Nanobody substitutions against an ASCH domain-containing protein

Target, an ASCH domain-containing protein: MLYFAAVRRIARMGSMQPELSWPFEGEVFPQGLLAVVQKTVSAGEFPALTVIHDDEGDWLVSDGVHDPNDGASKLRHLHHVVDLDPSLARLATMPPGHVAWRATRYDVWTIEEWTYPDE

Starting nanobody, numbered sequentially along the chain: QVQLVESGGGMVQPGGSLRLSCAASGFTRSLRFMSWVRRAPGKGPEWVSYIIKYFNVIDYADSVKGRFTISRDNAKNTLYLQMNSLKPEDTALYYCARRLISTSDLLADIWGQGTQVTVSS

Modelled complex:
């Protein structure tokens, strides 16, 4: 059993950037941070109305209107979404296992504990 | 202890097909972000495909698009890679991996030991 020999090989197969681990410095998402982003949001067609920071440290962003499971979501650098909508920047301090949601782009974020529905 | 175990590799002629499996055990929750990575002789690791359970995200390296299909069986906690129209360039040790948090390089925190695929006349 060499379960944790794989951890060392992971580091050698790619680089880990420590500044990408939460908690971040202030209300700024690291430039290299990837998130799952719904196409409507990444294309600038709809505002980000739901942002998830899950318990494994992954970030997911959706418009809260269209079904994100329609196959149009992709991994994107999260800073591109923040460039389109700076109101997301404050969510960089949101801890894992939480969701932020709002009814419109002009509303304040409501933050609450969250887990995936089928878990 | 958590473990990923690949299987289904072998020797096949060009144009052939193989189906790789990755059995996950010891995990207390469903796996969300899974990937296939390969390492050809004398080369560094090359990302092949990933699948993310939520938002139904699937993507492929350009070199395998249209020939490879990633899928998963959540009930069996098993990841698959269907490889069709195989080429000698696909010869490699294929690893299944769980992605580690938030990396621009698709780093993984847990790897299997790999399964060898050899495509040769």
């Amino acid at each position: 059993m060499l379960y944790f020999a794989a951890v060392r090989r992971i580091a050698r197969m790619g680089s880990m950037q420590p500044e990408l681990s939460w908690p971040f410095e202030g209300e700024v998402f690291p430039q290299g941070l990837l998130a799952v982003v719904q196409k409507t949001v990444s294309a600038g067609e709809f505002p980000a109305l739901t942002v998830i920071h899950d318990d494994e440290g992954d970030w997911l962003v959706s418009d809260g209107v269209h079904d994100p499971n329609d196959g149009a979501s992709k991994l994107r650098h999260l800073h591109h979404v923040v460039d389109l909508d700076p109101s997301l920047a404050r969510l960089a301090t949101m801890p894992p296992g939480h969701v932020a949601w709002r009814a419109t782009r002009y509303d304040v974020w409501t933050i609450e504990e969250w887990t995936y529905p089928d878990e | 202890q958590v473990q990923l175990v690949e299987s289904g590799g072998g020797m096949v002629q060009p144009g052939g097909s193989l189906r790789l499996s990755c059995a996950a055990s010891g995990f207390t929750r469903s796996l969300r972000f899974m990937s296939w990575v390969r390492r050809a002789p004398g080369k560094g690791p090359e990302w092949v495909s990933y699948i993310i359970k939520y938002f139904n995200v699937i993507d492929y390296a350009d070199s395998v698009k249209g020939r490879f299909t990633i899928s998963r069986d959540n009930a069996k906690n098993t990841l698959y890679l269907q490889m069709n129209s195989l080429k000698p360039e696909d010869t490699a040790l294929y690893y299944c991996a769980r992605r580690l948090i938030s990396t621009s390089d698709l780093l993984a925190d847990i790897w299997g030991q790999g399964t060898q695929v050899t495509v040769s006349s």

All structures and binding outcomes described here were computed, not measured.

The first candidate carried S102R, which left the binder's predicted binding about the same. In CDR3, Ser102 had only grazed the target's Leu20 and Leu33. In a shifted pose, the arginine lay against the target's Leu33 and Gly57 and hydrogen-bonded to the backbone at Leu34 and Glu56, while the binder's Arg98 gained a salt bridge to Glu56. These extra contacts did not explain the tie. The starting design remained the parent sequence.

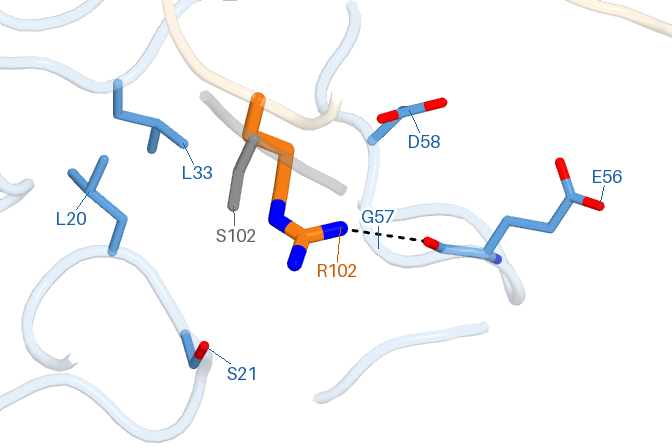
S102R beside the target's Leu20, Leu33, Glu56 and Gly57, with the old side chain gray, the new one orange and target residues blue. In every panel, a dashed line is a polar contact in that particular model; a bond that most other predictions lack is treated as absent in the text.

R32H, F55S and N56S together amounted to a large loss for predicted binding. In CDR1, Arg32 had formed salt bridges with the target's Asp54, Asp55, Glu56 and Glu119. In CDR2, Phe55 had nestled among the target's Val36, Leu60 and Pro68, and the binder's Asn56 had hydrogen-bonded to the target backbone at Asn69. No reliable complex emerged, plausibly because a positive charge and a hydrophobic ring were removed at once.

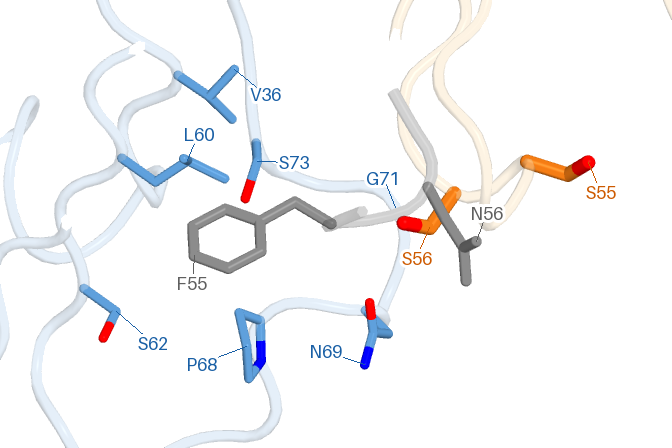
F55S and N56S laid onto the earlier pose, near the target's Val36, Leu60, Pro68 and Asn69.

Against the parent sequence, D59N, S102Y and S104R lost heavily on predicted binding. The binder's Asp59, in CDR2, had just reached the target's Lys74, while in CDR3 Ser102 had made little contact and Ser104 had rested on the target's Gly32. The candidate could not be placed with confidence. Replacing small serines with bulky residues may have crowded the loop, but the light original contacts gave no clear cause.

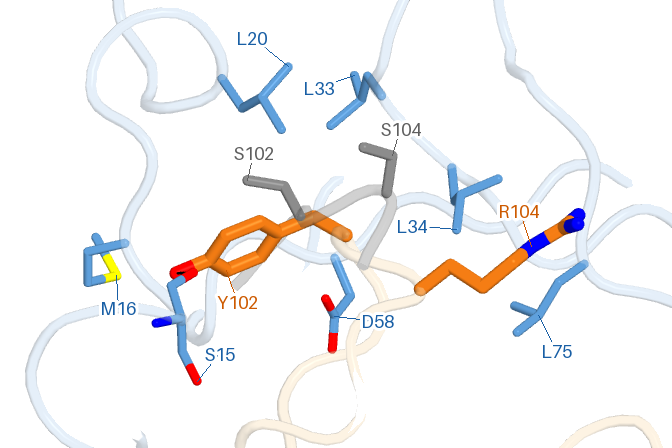
S102Y and S104R with the target's Met16, Leu20, Leu33 and Leu34.

With F55W, the binder was predicted to grip the target better. The tryptophan kept the phenylalanine's contacts with the target's Val36, Leu60, Ser62, Pro68 and Ser73, held its backbone hydrogen bond to Asn69, and also reached Val61. The pose adjusted, and the binder's Asn56 stopped leaning on the target's Asn69. The larger indole ring probably filled this partly hydrophobic surface more completely. This candidate became the parent sequence.

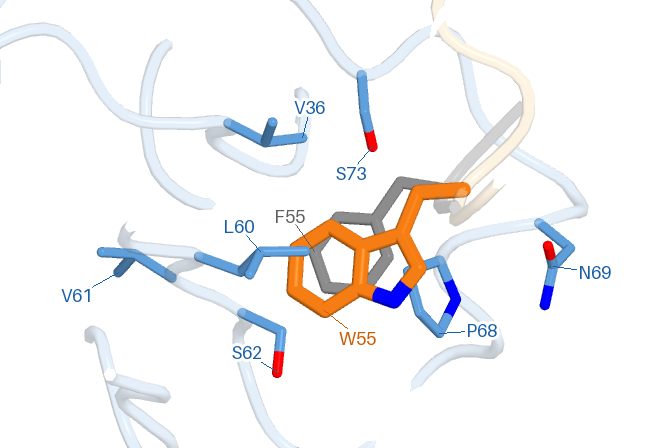
F55W among the target's Val36, Leu60, Val61, Ser62 and Pro68.

R29Y, W55M and T103W made the nanobody bind worse in the prediction. In CDR1, Tyr29 gave up the arginine's salt bridge to the target's Asp55. The binder's Met55 stayed in the tryptophan's site, gaining the target's Gln38 but losing Val61 and Ser62, and in CDR3 Trp103 did not keep the threonine's contact with the target's Leu20. The binder's Tyr54 also lost its hydrogen bonds to the target's Asp118 and Glu119. Any of these losses could have contributed.

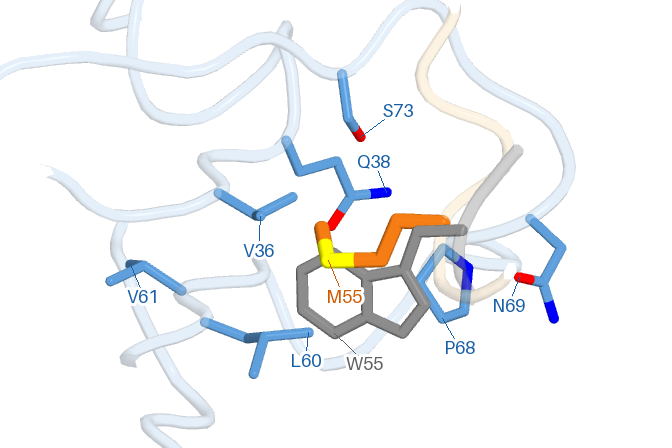
W55M with the target's Val36, Gln38, Leu60, Val61 and Pro68.

I101M, S102R and S104D, all in CDR3, came out as a gain for predicted binding. Ile101 had made no lasting contact, whereas the flexible methionine settled against the target's Val36 and Asp58, with a backbone hydrogen bond to the latter. The binder's Arg102 again engaged the target's Leu33, Leu34 and Glu56, now adding a salt bridge to Asp58. Its neighbour Asp104 replaced a faint contact with the target's Met16 by a hydrogen bond to His77. Since S102R alone had tied earlier, the gain probably depended on the surrounding substitutions. All three entered the parent sequence.

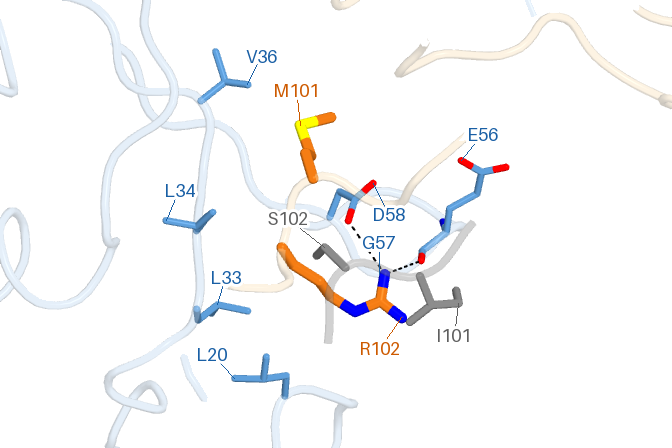
S102R and I101M with the target's Leu33, Leu34, Val36, Glu56 and Asp58.

Compared with this new parent sequence, Y54K, R98Y and R102F lost on computed binding. In CDR2, Lys54 lay against the target's Leu60 and Tyr116 but lacked the tyrosine's hydrogen bonds to Asp118 and Glu119. The binder's Phe102 touched the target's Leu34 without any of the arginine's polar contacts, and its Arg29 and Arg32 lost salt bridges as the pose moved. A new hydrogen bond from Tyr98 in CDR3 to the target's Glu56 apparently did not compensate.

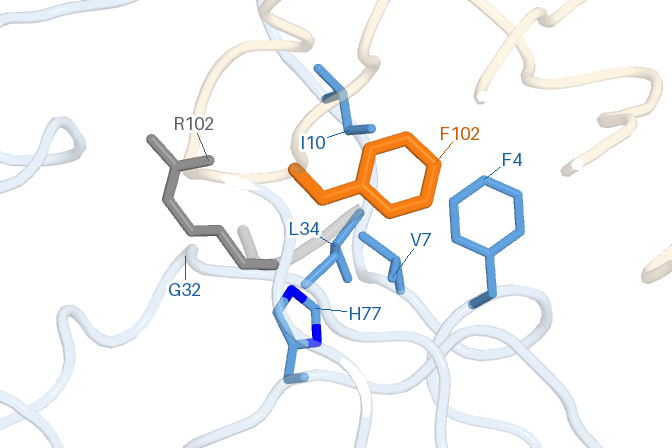
R102F, with the old binder laid onto the new pose, near the target's Phe4, Val7, Leu34 and His77.

With R32Y, M101F and R102T, the binder's modelled grip was far worse. These substitutions removed the arginine that had paired with the target's Asp54, Asp55, Glu56 and Glu119, the arginine that had paired with Asp58, and the methionine that had rested on Val36. No dependable pose was found. Losing positive charge opposite so acidic a surface was a likely cause, though the effects could not be separated.

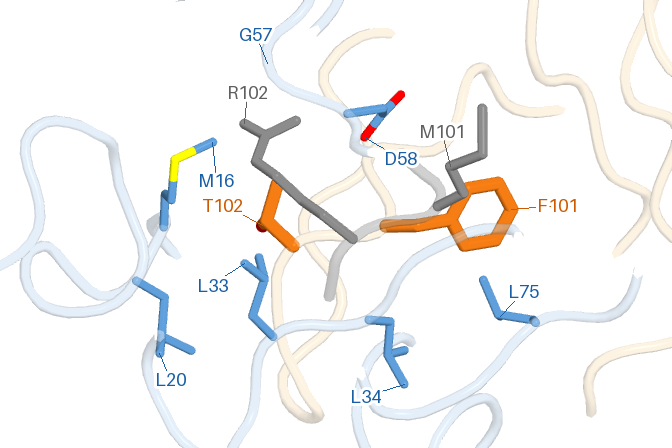
R102T and M101F with the target's Leu33, Leu34, Gly57 and Asp58.

L100T alone made predicted binding worse. In CDR3, Leu100 had no consistent partner, and the threonine only brushed the target's Asp58. The pose changed so that the binder's Arg102 gained a salt bridge to the target's Glu19 and the loop added backbone hydrogen bonds, while Lys53 in CDR2 lost its salt bridge to the target's Asp118. This exchange did not clearly account for the decline, and the parent sequence was kept.

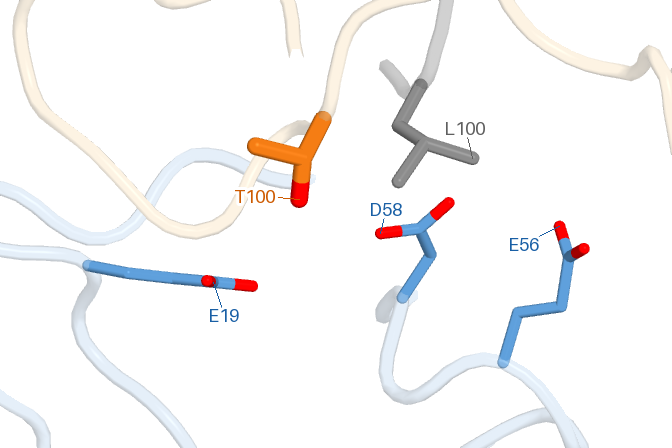
L100T near the target's Glu19, Glu56 and Asp58.

R32T, F33L and W55F added up to a large predicted loss for binding. Threonine could not supply Arg32's charge, leucine replaced a CDR1 ring that had sat on the target's Leu75, and W55F undid the earlier enlargement that had reached the target's Val61. The complex was too uncertain for new contacts to be read, so each substitution's share was unknown.

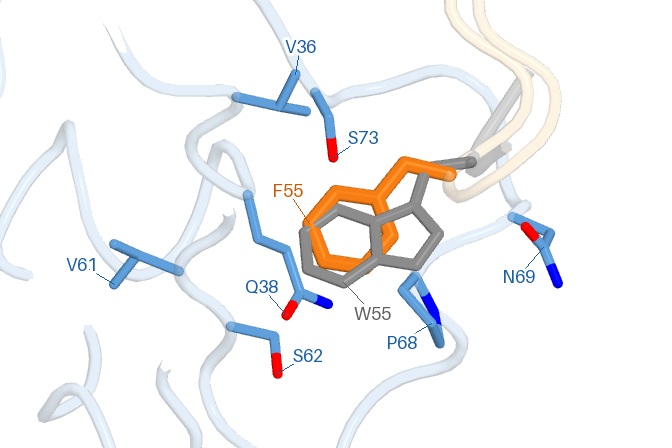
W55F with the target's Val36, Val61, Ser62 and Pro68.

Set against the parent sequence, I52Y, Y54E and D105W fell far behind on predicted binding. In CDR2, Tyr52 kept contact with the target's Val36 and added a hydrogen bond to Asp58, but the binder's Glu54 lost the tyrosine's bonds to the target's Asp118 and Glu119. In CDR3, Trp105 replaced an unengaged aspartate and merely skimmed the target's Phe4. The binder's Arg32 also came away from the target's Asp54 and Asp55. A negative charge at binder position 54 may have been repelled by this acidic region.

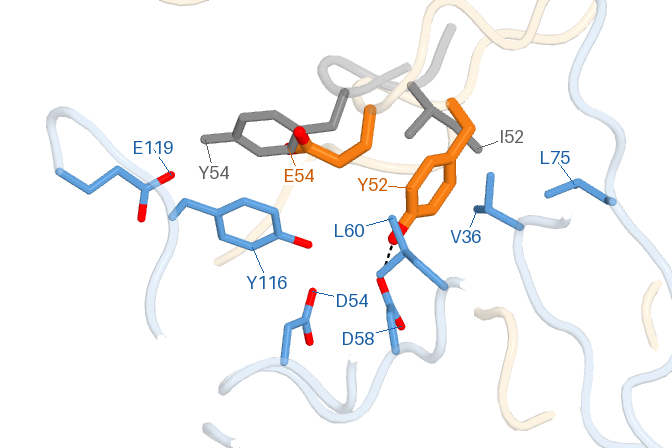
Y54E and I52Y with the target's Val36, Asp54, Asp58, Leu60 and Tyr116.

With I52P, the binder was expected to hold the target far less well. Ile52 had made a modest hydrophobic contact with the target's Val36, yet its replacement left no trustworthy pose. Proline restricts the backbone and lacks an amide hydrogen, so it may have distorted CDR2 and displaced the binder's nearby Tyr54 and Trp55.

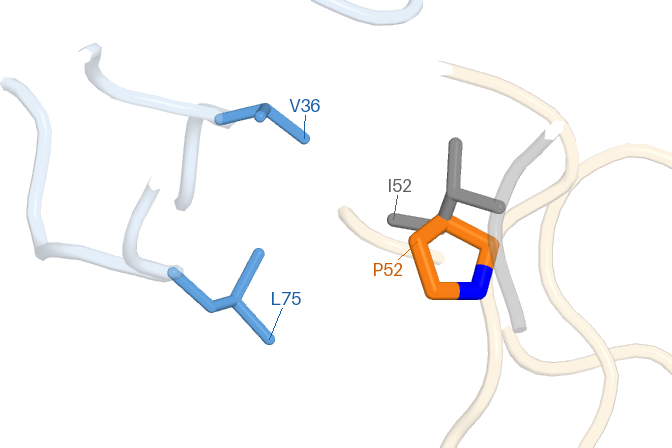
I52P beside the target's Val36 and Leu75.

R32E made the nanobody's computed binding far worse. The glutamate still touched the target's Tyr116, but the salt bridges to Asp54, Asp55, Glu56 and Glu119 were gone. In the altered pose, the binder's Lys53 and Tyr54 also let go of the target's Asp118. Reversing the charge probably turned attraction to the acidic cluster into repulsion.

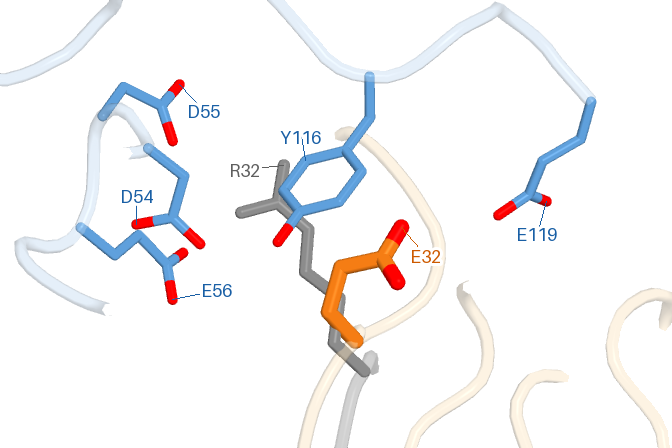
R32E with the target's Asp54, Asp55, Glu56, Tyr116 and Glu119.

R32V registered as a large loss for predicted binding. Valine preserved contact with the target's Tyr116 but made none of the arginine's salt bridges, and the binder's Lys53 again parted from the target's Asp118. Because valine is neutral, repulsion could not be the whole explanation at this position. The long, positive side chain itself seemed to matter.

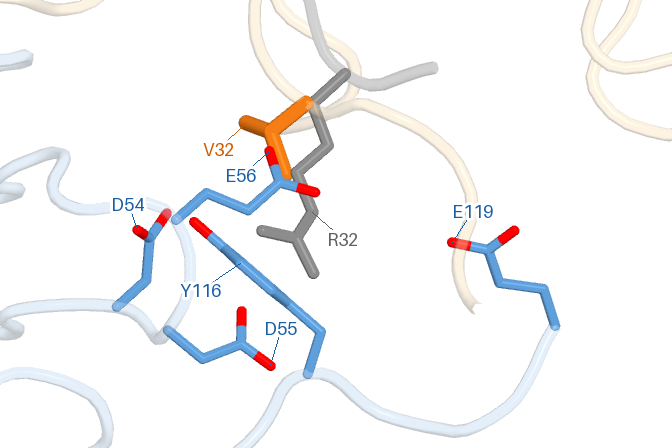
R32V near the target's Asp54, Asp55, Glu56, Tyr116 and Glu119.

Relative to the parent sequence, R32S lost by a wide margin on modelled binding. The serine hydrogen-bonded to the target's Glu56 in place of the arginine's salt bridges, and the binder's Lys53 and Tyr54 lost their hold on the target's Asp118. A small polar group apparently could not stand in for a charge able to reach across the acidic cluster.

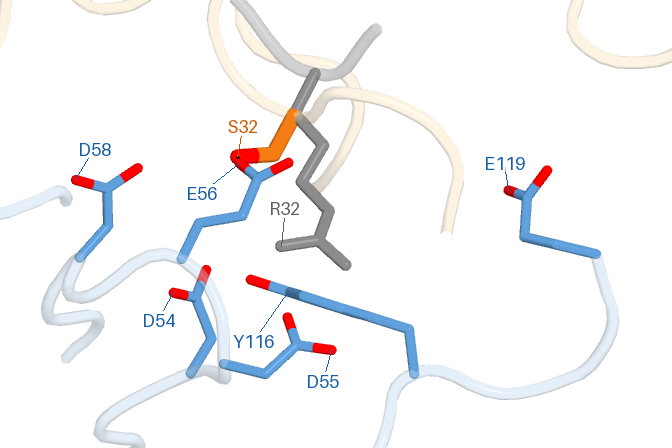
R32S with the target's Asp54, Asp55, Glu56, Asp58 and Tyr116.

With K53S, L100T and D109G, the binder was predicted to grip the target far better. Ser53 gave up the lysine's salt bridge to the target's Asp118. In CDR3, where neither replaced residue had held a stable contact, Thr100 lay against the target's Glu19 and hydrogen-bonded to it, and Gly109 lightly met the target's Gly14 and Ser15. As the pose shifted, the binder's Ser30 gained hydrogen bonds to the target's Glu56, Tyr54 reached the target's Leu60 while losing its bond to Asp118, and the binder's Arg29 lost its bridge to the target's Asp55.

L100T alone had been unfavorable in the same parent sequence, so the gain required at least one of its companions. Removing Asp109's charge or loosening CDR3 may have helped, as may releasing Lys53, but no candidate isolated either. All three substitutions were carried forward.

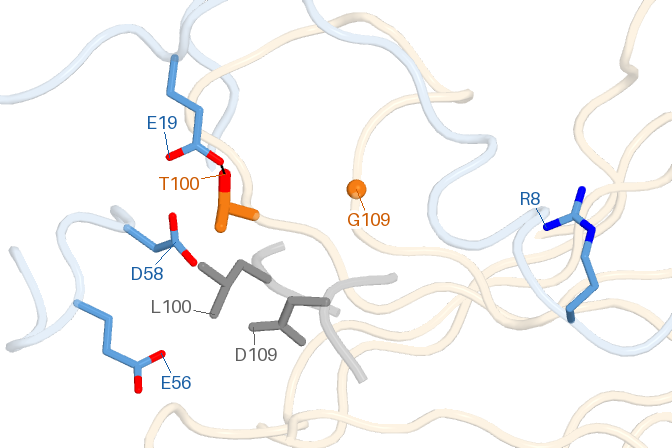
L100T and D109G with the target's Arg8, Glu19, Glu56 and Asp58.

R29L, Y54T and L107G made predicted binding far worse than that of the updated parent sequence. The binder's Arg29 had leaned on the target's Glu56, its Tyr54 had covered the target's Leu60, Trp114, Tyr116 and Pro117, and Leu107 in CDR3 had shared a backbone hydrogen bond with the target's Ser15. No convincing arrangement of the complex was obtained. Threonine probably could not cover the ring's surface, and glycine may have left the loop too mobile.

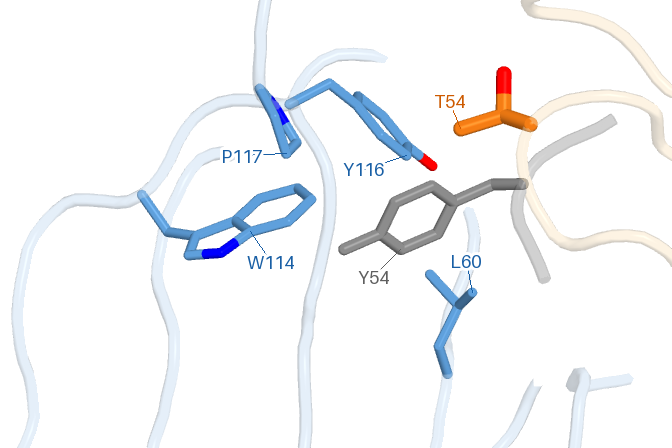
Y54T laid onto the earlier pose, with the target's Leu60, Trp114, Tyr116 and Pro117.

The best design overall carried K53S, F55W, L100T, I101M, S102R, S104D and D109G. It was predicted to bind far better than the starting nanobody, with a confidently modelled interface.

Final sequence: QVQLVESGGGMVQPGGSLRLSCAASGFTRSLRFMSWVRRAPGKGPEWVSYIISYWNVIDYADSVKGRFTISRDNAKNTLYLQMNSLKPEDTALYYCARRTMRTDDLLAGIWGQGTQVTVSS

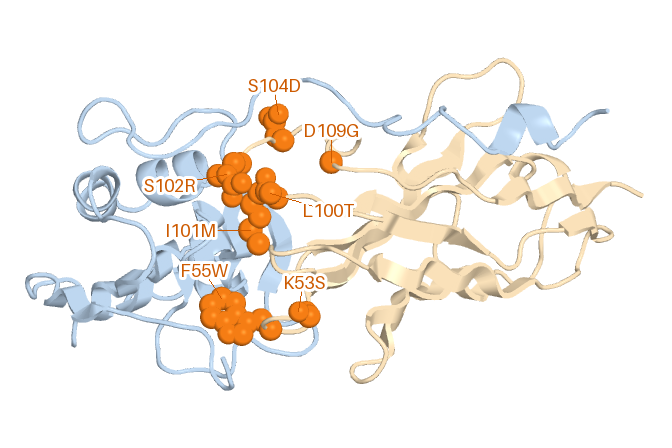
The whole final complex, with the target pale blue, the binder pale orange and side chains that differ from the start as orange spheres.

The predictions most clearly favored arginine at binder position 32, facing the target's acidic patch around Asp55 and Glu56, where glutamate, valine and serine each fared far worse. In CDR2 they favored tryptophan over phenylalanine at 55, against the target's Val36, Leu60, Val61 and Pro68. The best design also kept the binder's hydrophobic Ile52 and aromatic Tyr54, although the latter was only ever changed in combination.

In CDR3, the favored residues came as sets. The binder's Met101 supplied hydrophobic contact around the target's Val36, its Arg102 a positive charge for the target's Glu19 and Asp58, and its Asp104 a hydrogen bond to the target's His77. The binder's Thr100 was favored only alongside Ser53 and Gly109. The predictions argued against proline at binder position 52, and against combinations that removed the arginines at 32 and 102 or the rings at 54 and 55. Not every salt bridge needed preserving, since the best design did without those from its positions 29 and 53.